The target is a thiol-disulfide isomerase/thioredoxin from Hymenobacter: MPVTKATDADFQQLLQDNEKVVVKYYADWCGNCRLFSPKFKRLAEAHEGIAFLDVNAETSPEARKLASVTNLPFFAVFRNGELVETVAASKEEAVASLISRLN

The starting binder is an antibody Fv: VH: QVQLVQSGAEVKKPGASVKVSCKASGYTSKYDYMHWVRQAPGQGLEWIGYIILDDGKAYYNQKFKNRVTMTRDTSTSTAYMELSRLRSEDTAVYYCARDSVIEDEDLLVIEIWGQGTTLTVSS VL: DIQMTQSPSSLSASVGDRVTITCKASQSLDNGLNNLLNWYQQKPGKAPKLLIYAASSLQSGVPSRFSGSGSGTDFTLTISPVQAEDFATYYCQQDFFFPLTFGAGTKLELK

Predicted complex (target, then binder):
């Protein structure tokens, strides 16, 4: 599945429309966030039935607040619109482990 | 193999604008950052900003404030950097540069550079 | 912004010497997996060439006489043994935080 860019305008709707959601929070100033983009895309391609969202933490403060975002890149998983777990990580394995919490 | 080919040298007067092009040829990476870096004569390297080629979003070094604009044309695989209100201190070689994916796809690193475009700003 | 302090600004060496160039970042470049510090070589009139990425990983096609070490804020490029073709300017660059920033460069001159 392609990674979807989400903002405060559609973030809540995307959480309601999808049973399982993985969110990557980034910022334009975050060089370290660049390194995770290809990993996140690969994870999205490997997990059918899960919505993968990219959210700019600077321009979507409400979406950021729902996950209590700390260091970037930051990841959160939601099931049925509710936050399940988060991780601040640079390693694909940590994010893959996070995704497994949606089982 | 990706190559970046830049437009030719420019001579401009103070107050003018310049638009440098950077065409990607050969195999292109799916990782979409195009960086711009300049080097004044006898000086080090200075990062200007990036543009994400996929969606056209750019982020600029604050030093260049409202003087720089980066754009791209996906149909021609070409990125552009425009610098306005030129000053003599903008005299430099301007490089476009792209990331390469390192073997395990865990890292992106700036590896692919254009040949440089020389800009001279003088009255 | 992350400031990169590179030393020395220049040095002279003979073929066969061991050369050490240092780079200090104003904050840690460790993202928990890698130290996001790269080394570039630049010869006059040419674009920079990547030598080392992630502090210590040698880029493909780069001779093994180049090596990188260090972590956190303190990094070193070593050239041993120096060859005649190594006359160039060397730059460290941090990839942790935008704006990307480079050290001021170290000019290696062959005696």
């Amino acid at each position: 599945m392609p990674v979807t860019k989400a903002t405060d305008a559609d973030f809540q709707q995307l959480l309601q429309d999808n049973e399982k959601v993985v969110v990557k929070y980034y910022a334009d100033w975050c060089g370290n966030c660049r390194l995770f983009s290809p990993k996140f895309k690969r994870l999205a391609e490997a997990h059918e039935g899960i919505a993968f969202l990219d959210v700019n933490a600077e321009t979507s403060p409400e979406a950021r607040k729902l996950a209590s975002v700390t260091n970037l890149p930051f990841f959160a998983v939601f099931r049925n619109g509710e936050l399940v777990e988060t991780v601040a990580a640079s390693k694909e394995e940590a994010v893959a482990s996070l995704i497994s919490r949606l089982n | 193999q990706v190559q970046l080919v830049q437009s030719g040298a420019e001579v401009k007067k103070p107050g003018a604008s310049v638009k440098v092009s950077c065409k990607a040829s050969g195999y292109t990476s799916k990782y979409d950052y195009m960086h711009w870096v300049r080097q004044a004569p006898g000086q080090g390297l200075e990062w200007i900003g990036y543009i994400i080629l996929d969606d056209g979003k750019a982020y600029y070094n604050q030093k260049f404030k409202n003087r720089v604009t980066m754009t791209r044309d996906t149909s021609t695989s070409t990125a552009y950097m425009e610098l306005s209100r030129l000053r003599s201190e903008d005299t430099a070689v301007y490089y476009c540069a792209r990331d390469s994916v390192i073997e395990d796809e865990d890292l992106l690193v700036i590896e692919i550079w254009g040949q440089g475009t020389t800009l001279t700003v003088s009255s | 912004d992350i400031q990169m302090t590179q030393s020395p600004s220049s040095l002279s060496a003979s073929v066969g010497d061991r050369v050490t160039i240092t780079c200090k970042a104003s904050q840690s470049l460790d993202n928990g997996l890698n130290n996001l510090l790269n080394w570039y070589q630049q010869k006059p009139g040419k674009a920079p060439k990547l030598l080392i990425y992630a502090a210590s990983s040698l880029q493909s096609g780069v001779p093994s006489r180049f090596s990188g070490s260090g972590s956190g804020t303190d990094f070193t490029l070593t050239i041993s043994p120096v060859q005649a073709e190594d006359f160039a300017t060397y730059y460290c660059q941090q990839d942790f935080f935008f704006p990307l920033t480079f050290g001021a460069g170290t000019k290696l001159e062959l005696k």

The site centres on target D28 to E45, where W29, L35 and P38 offer nonpolar surface among the positively charged R34, K39, K41 and R42. Target K5 and S90 to E92 complete it. Numbering is sequential along each chain rather than by an antibody scheme.

All structures and binding effects here are computed estimates that experiments would have to confirm. Each variant is compared with the parent, the best design so far.

## Heavy-chain 33

Is Y to W at heavy-chain position 33 expected to enhance or reduce affinity?

It is expected to reduce it greatly. The tyrosine rests against target R34, while the variant cannot be placed reliably on the target. The larger indole may not fit there.

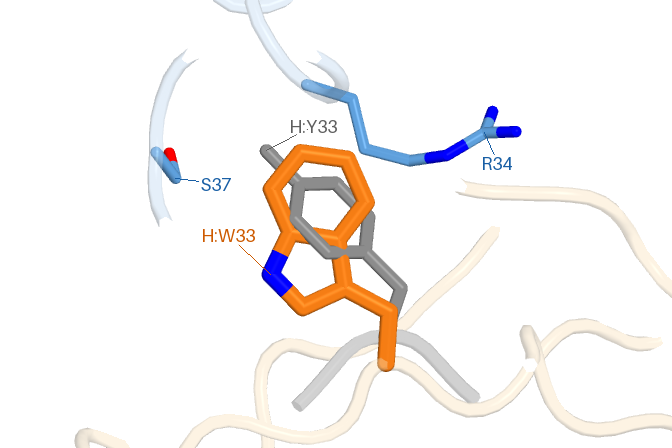
Heavy-chain Y33 (gray) and its replacement W (orange), overlaid on the parent's pose beside target R34 and S37 (blue). Dashes in these pictures mark polar contacts in a single prediction; the description keeps to bonds found in a majority of the models.

## Light-chain 98

Does F to M at light-chain position 98 compromise binding relative to the parent?

No, it is a predicted improvement and is carried forward. Both residues form a backbone hydrogen bond with target W29 and touch W29 and G31, but methionine trades target C30 for R34. Heavy-chain H35 also reaches R34, while light-chain L36 and F96 lose contact with target N32. A flexible side chain may settle better beside the arginine.

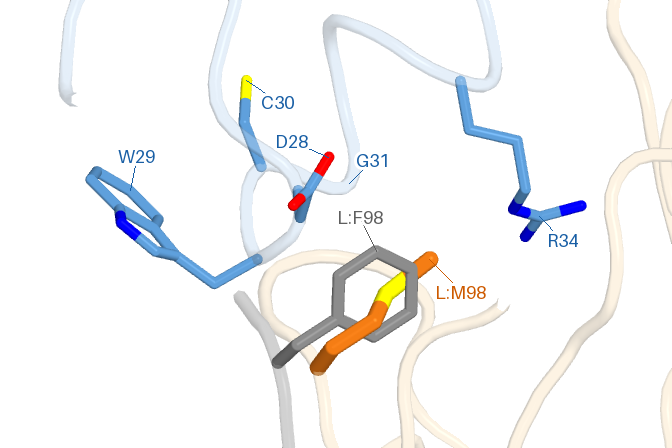
Light-chain F to M at position 98, with target D28 to G31 and R34.

## Heavy-chain 101 and 105, light-chain 33

Would V to I at heavy-chain position 101, E to V at heavy-chain 105 and L to Y at light-chain 33 hurt binding?

No, likely no real effect, so the parent stays. Neither heavy-chain position holds a steady target contact before or after. The tyrosine keeps leucine's contact with target K91 and adds S90, with no evident net benefit.

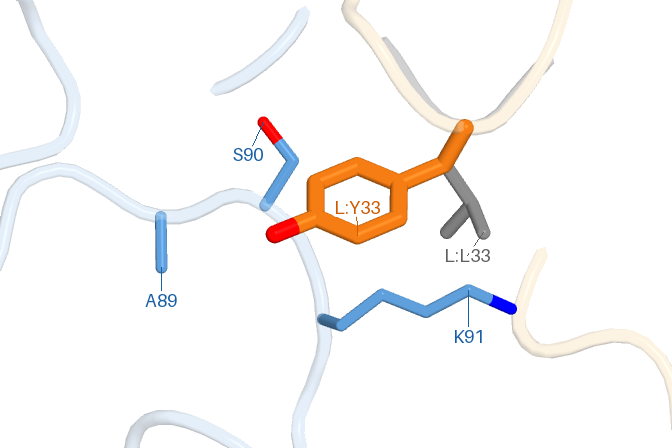
Light-chain L to Y at position 33, with target A89, S90 and K91.

## Light-chain 95, 96 and 98

Do the light-chain edits D to E at position 95, F to Q at 96 and M to F at 98 damage the interface?

Yes, binding likely suffers badly, and no dependable complex emerges. In the parent, light-chain D95 forms a salt bridge with target R34, M98 touches that arginine, and F96 bonds to target G31 through the backbone. A longer acid may misalign the bridge, but the edits' effects cannot be separated.

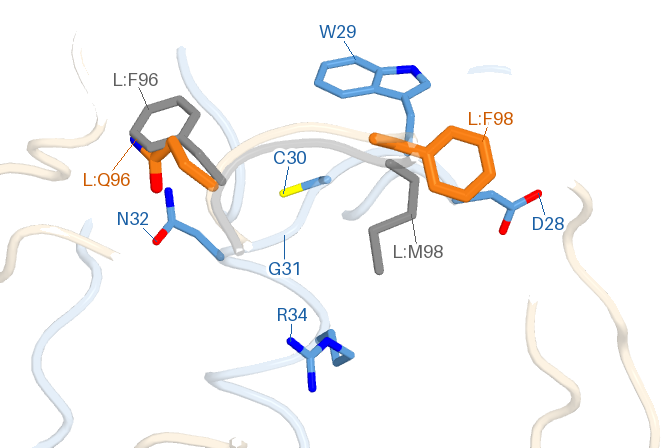
Light-chain M to F at 98 and F to Q at 96, on the parent's pose near target W29, G31 and R34.

## Heavy-chain 32, 101 and 108

True or false: the heavy-chain variant with D to E at position 32, V to I at 101 and L to V at 108 binds less tightly than the parent?

False; it is predicted to bind more tightly and becomes the parent. Heavy-chain E32 keeps the salt bridge to target K41 and adds a hydrogen bond to S37. The isoleucine newly reaches target P38, while the valine retains L35 and P38 but releases R34. Extra reach at 32 and 101 may help, though credit belongs to the set.

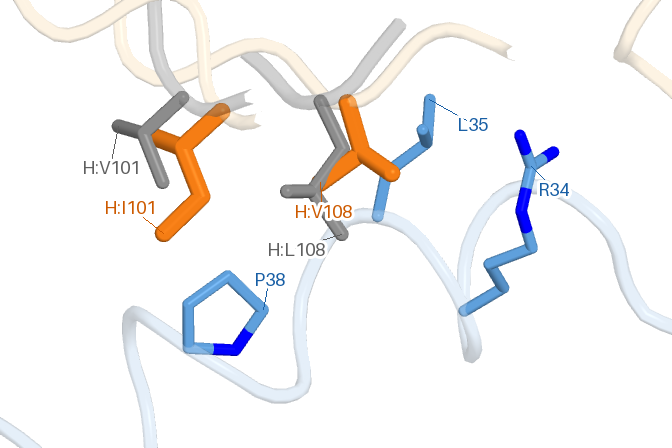
Heavy-chain L to V at 108 and V to I at 101, with target R34, L35 and P38.

## Heavy-chain 55 and 110

Are D to E at heavy-chain position 55 and I to M at 110 favourable or unfavourable for binding?

Neither; the prediction looks neutral, and the parent stays. Either acid pairs with target K5, suggesting that charge matters more than length here. Both residues at 110 only graze target R34.

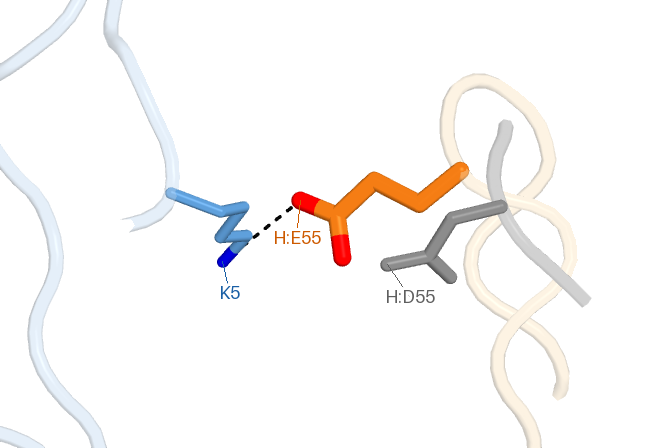
Heavy-chain D to E at position 55, with target K5.

## Heavy-chain 106

Is D to I at heavy-chain position 106 expected to raise or lower affinity?

It is expected to lower it sharply, leaving no reliable binding arrangement. The aspartate pairs with target R42, although it also lies near the like-charged E92. Losing the attraction probably outweighs relieving the repulsion.

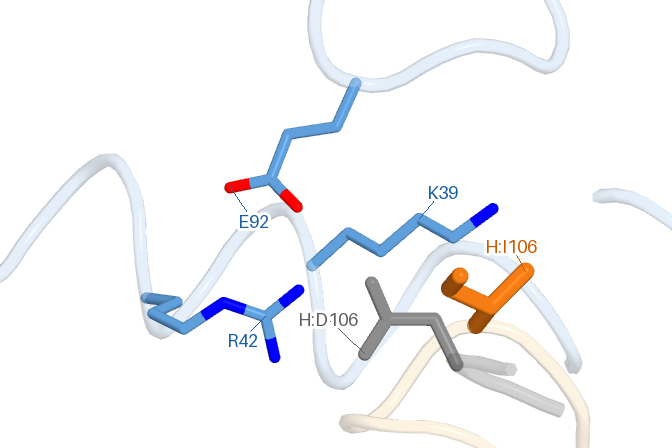
Heavy-chain D to I at position 106, on the parent's pose near target K39, R42 and E92.

## Light-chain 33 and 98

Do L to F at light-chain position 33 and M to Y at 98 compromise binding?

Yes, the predicted loss is severe, and the variant's placement is uncertain. The parent's leucine lies against target S90 and K91, and its methionine against W29 and R34. Tyrosine may crowd the latter space, but neither edit is tested alone.

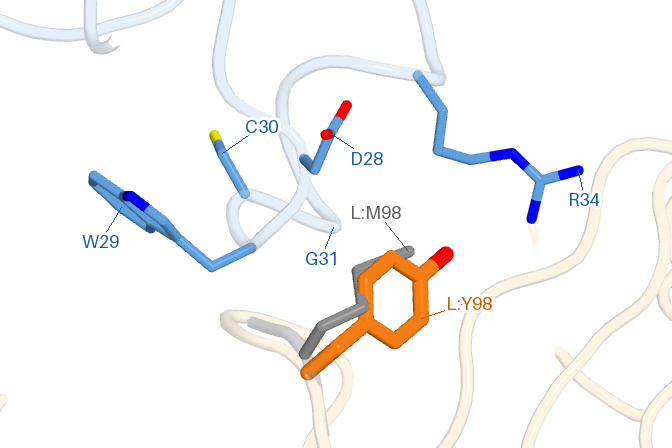
Light-chain M to Y at position 98, with target D28 to G31 and R34.

## Heavy-chain 57, light-chain 33

Would K to H at heavy-chain position 57 and L to Y at light-chain 33 hurt how the binder sticks?

No, they are predicted to help, and both are kept. Histidine replaces a salt bridge to target D28 with a hydrogen bond and packing. Tyrosine keeps target K91 but loses S90, and heavy-chain D106 gains salt bridges to target K39 and K91. The same tyrosine appears in an earlier neutral variant, so the benefit may depend on histidine or the changed surroundings.

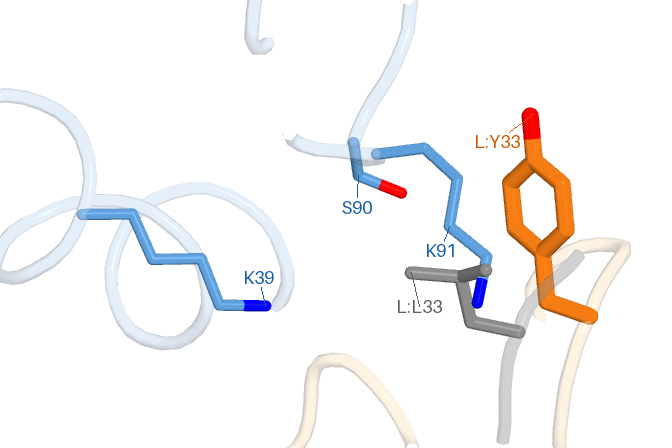
Light-chain L to Y at position 33, with target K39, S90 and K91.

## Heavy-chain 100 and 107

Do S to T at heavy-chain position 100 and L to V at 107 damage the interface?

Yes, binding likely suffers greatly. Position 100 has no steady contact either way, and 107 loses only glancing contacts with target L35 and K39. Heavy-chain D106 loses its bridge to target K91, while light-chain Y33 gains a hydrogen bond to the target S90 backbone. These changes hardly explain so large a drop; two beta-branched residues may distort CDR-H3.

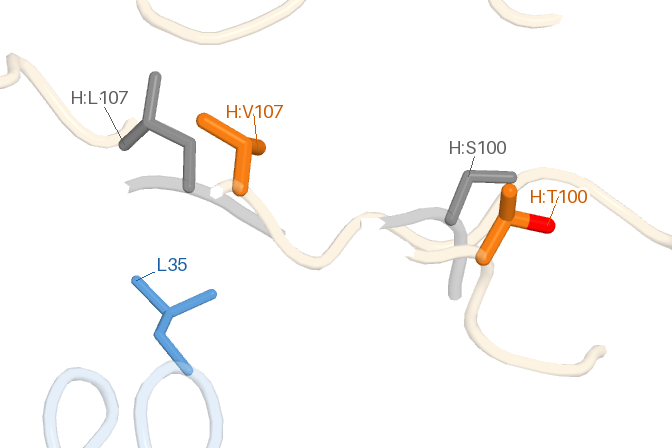
Heavy-chain L to V at 107 and S to T at 100, with target L35.

## Heavy-chain 55 and 99

True or false: D to R at heavy-chain position 55 with D to T at 99 weakens binding?

True; predicted binding is far weaker, with no trustworthy complex. The parent's D55 pairs with target K5 and K41, and its D99 with target R34. Both acids disappear, and the new arginine probably repels the lysines.

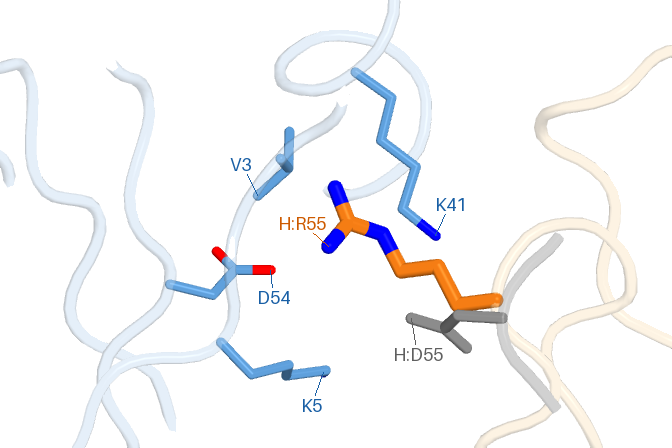
Heavy-chain D to R at position 55, on the parent's pose near target K5 and K41.

## Heavy-chain 31 and 99

Are Y to A at heavy-chain position 31 and D to L at 99 favourable or unfavourable?

They are predicted to be strongly unfavourable, and the binding geometry is unresolved. The tyrosine covers target P38, K41, R42 and E45 and hydrogen-bonds to E45. Alanine cannot span that surface, and leucine cannot form aspartate's salt bridge to target R34. Either loss could matter.

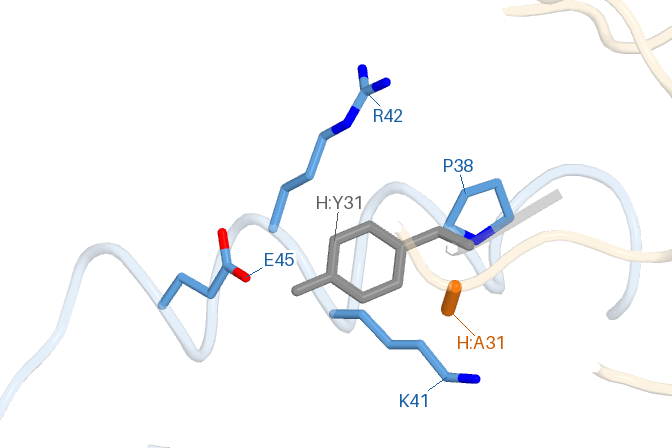
Heavy-chain Y to A at position 31, on the parent's pose near target P38, K41, R42 and E45.

## Heavy-chain 31

Is Y to V at heavy-chain position 31 expected to enhance or reduce affinity?

It is expected to do neither, so the parent stays. Valine loses all the tyrosine's steady contacts, and heavy-chain D106 loses its bridge to target K39. Those contacts seem dispensable, which points to heavy-chain 99 as the likelier problem in the preceding variant.

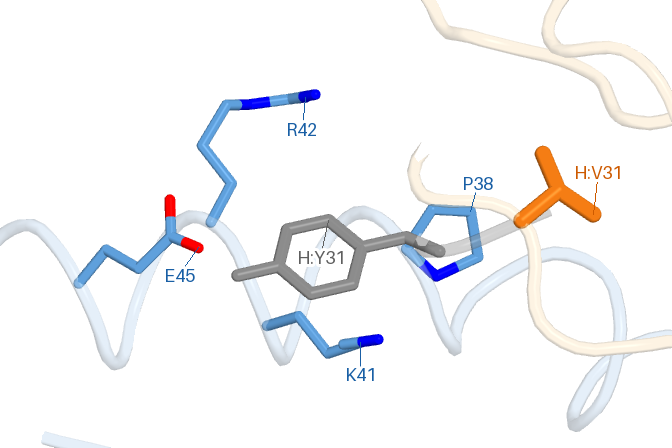
Heavy-chain Y to V at position 31, with target P38, K41, R42 and E45.

## Heavy-chain 50

Does Y to K at heavy-chain position 50 compromise binding?

Yes, modelled binding falls steeply, and no convincing complex forms. The tyrosine hydrogen-bonds to the backbone of target D28. Lysine removes the ring and hydroxyl and may bring positive charge too close to target R34.

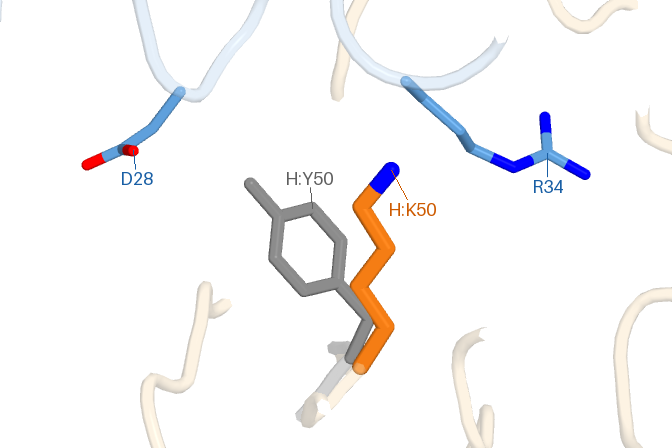
Heavy-chain Y to K at position 50, on the parent's pose near target D28 and R34.

## Heavy-chain 52

Would I to Y at heavy-chain position 52 hurt binding?

Yes, it is predicted to hurt. Isoleucine only brushes target K41, whereas tyrosine packs against it and hydrogen-bonds to target S37. The added contacts do not explain the decline; accommodating the ring may carry a cost.

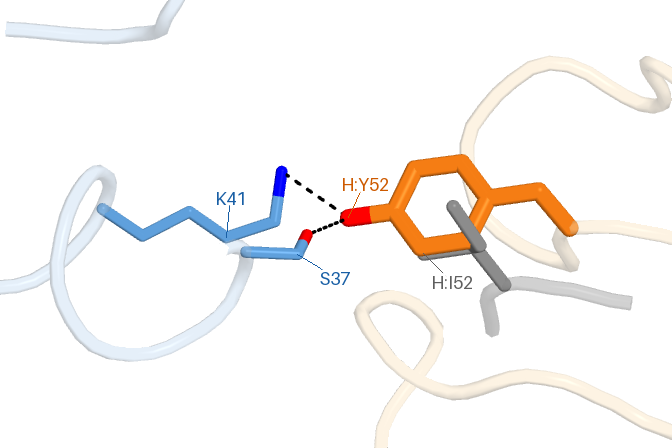
Heavy-chain I to Y at position 52, with target S37 and K41.

## Heavy-chain 103 and 106, light-chain 36

Do E to D at heavy-chain position 103, D to W at heavy-chain 106 and L to Y at light-chain 36 damage the interface?

Yes, binding likely suffers heavily. The shorter acid loses its salt bridge to target R42, and tryptophan gives up bridges to K39 and K91, merely skimming K39. Heavy-chain D54 also loses its bridge to target K41, while light-chain 36 still touches target L35. The lost charge pairs are the probable cause.

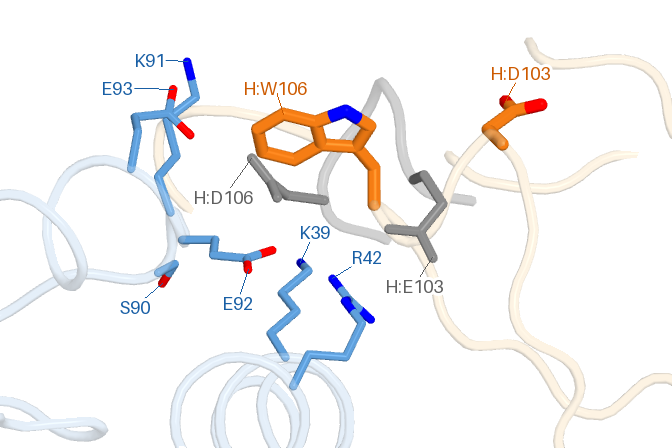
Heavy-chain D to W at 106 and E to D at 103, with target K39, R42 and K91.

## Light-chain 98 again

True or false: M to S at light-chain position 98 makes binding less tight?

True, it is computed to bind less tightly. Serine preserves the backbone hydrogen bond and packing with target W29 but loses R34. Phenylalanine also lacks that contact, supporting the inference that methionine helps by reaching the arginine.

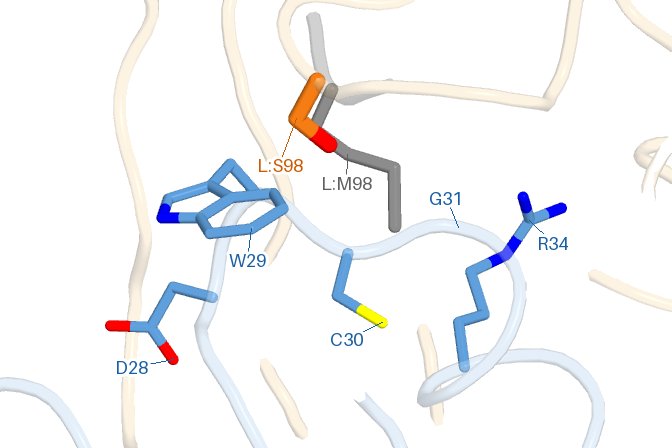
Light-chain M to S at position 98, with target D28 to G31 and R34.

## Heavy-chain 99 and 106

Are D to Q at heavy-chain position 99 and D to Y at 106 favourable or unfavourable?

They are very unfavourable in the prediction, which yields no secure placement. The first aspartate pairs with target R34 and the second with K39 and K91. Neutral side chains presumably cannot replace those attractions.

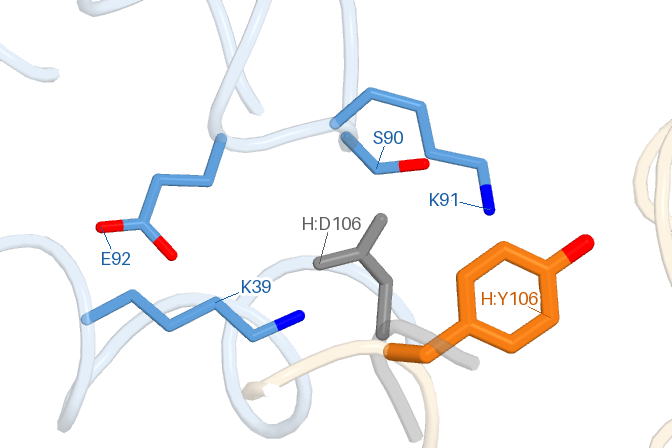
Heavy-chain D to Y at position 106, on the parent's pose near target K39, K91 and E92.

## What this target wants

The best design overall is: VH: QVQLVQSGAEVKKPGASVKVSCKASGYTSKYEYMHWVRQAPGQGLEWIGYIILDDGHAYYNQKFKNRVTMTRDTSTSTAYMELSRLRSEDTAVYYCARDSIIEDEDLVVIEIWGQGTTLTVSS VL: DIQMTQSPSSLSASVGDRVTITCKASQSLDNGYNNLLNWYQQKPGKAPKLLIYAASSLQSGVPSRFSGSGSGTDFTLTISPVQAEDFATYYCQQDFFMPLTFGAGTKLELK

It carries heavy-chain D to E at position 32, K to H at 57, V to I at 101 and L to V at 108, plus light-chain L to Y at 33 and F to M at 98. Its interface is modelled with confidence, and its predicted binding is far better than the starting design's.

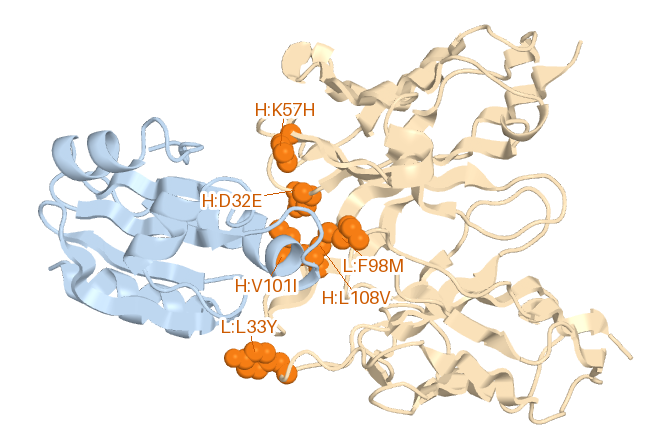
The final complex, with the target pale blue, the binder pale orange and the changed side chains as orange spheres.

The predictions favour acids facing the target's positive charges. Heavy-chain D99 and light-chain D95 meet target R34, heavy-chain D106 meets K39 and K91, heavy-chain E103 meets R42, and either D or E at heavy-chain 55 meets K5. Only D106 is tested alone; the other evidence comes from combined edits.

They also favour well-fitted packing: tyrosines at heavy-chain 33 and 50, and flexible methionine at light-chain 98, whose backbone bonds to target W29. Heavy-chain I101 and V108 cover target P38 and L35, while heavy-chain H57 and light-chain Y33 meet target D28 and K91, though these four enter only in groups.

The predictions argue against neutralising the acids, placing lysine at heavy-chain 50, enlarging heavy-chain 33 or 52, or branching heavy-chain 100 and 107 together. Contacts alone are a poor guide: heavy-chain 31 sheds them with little predicted effect, while heavy-chain 52 gains them and fares worse.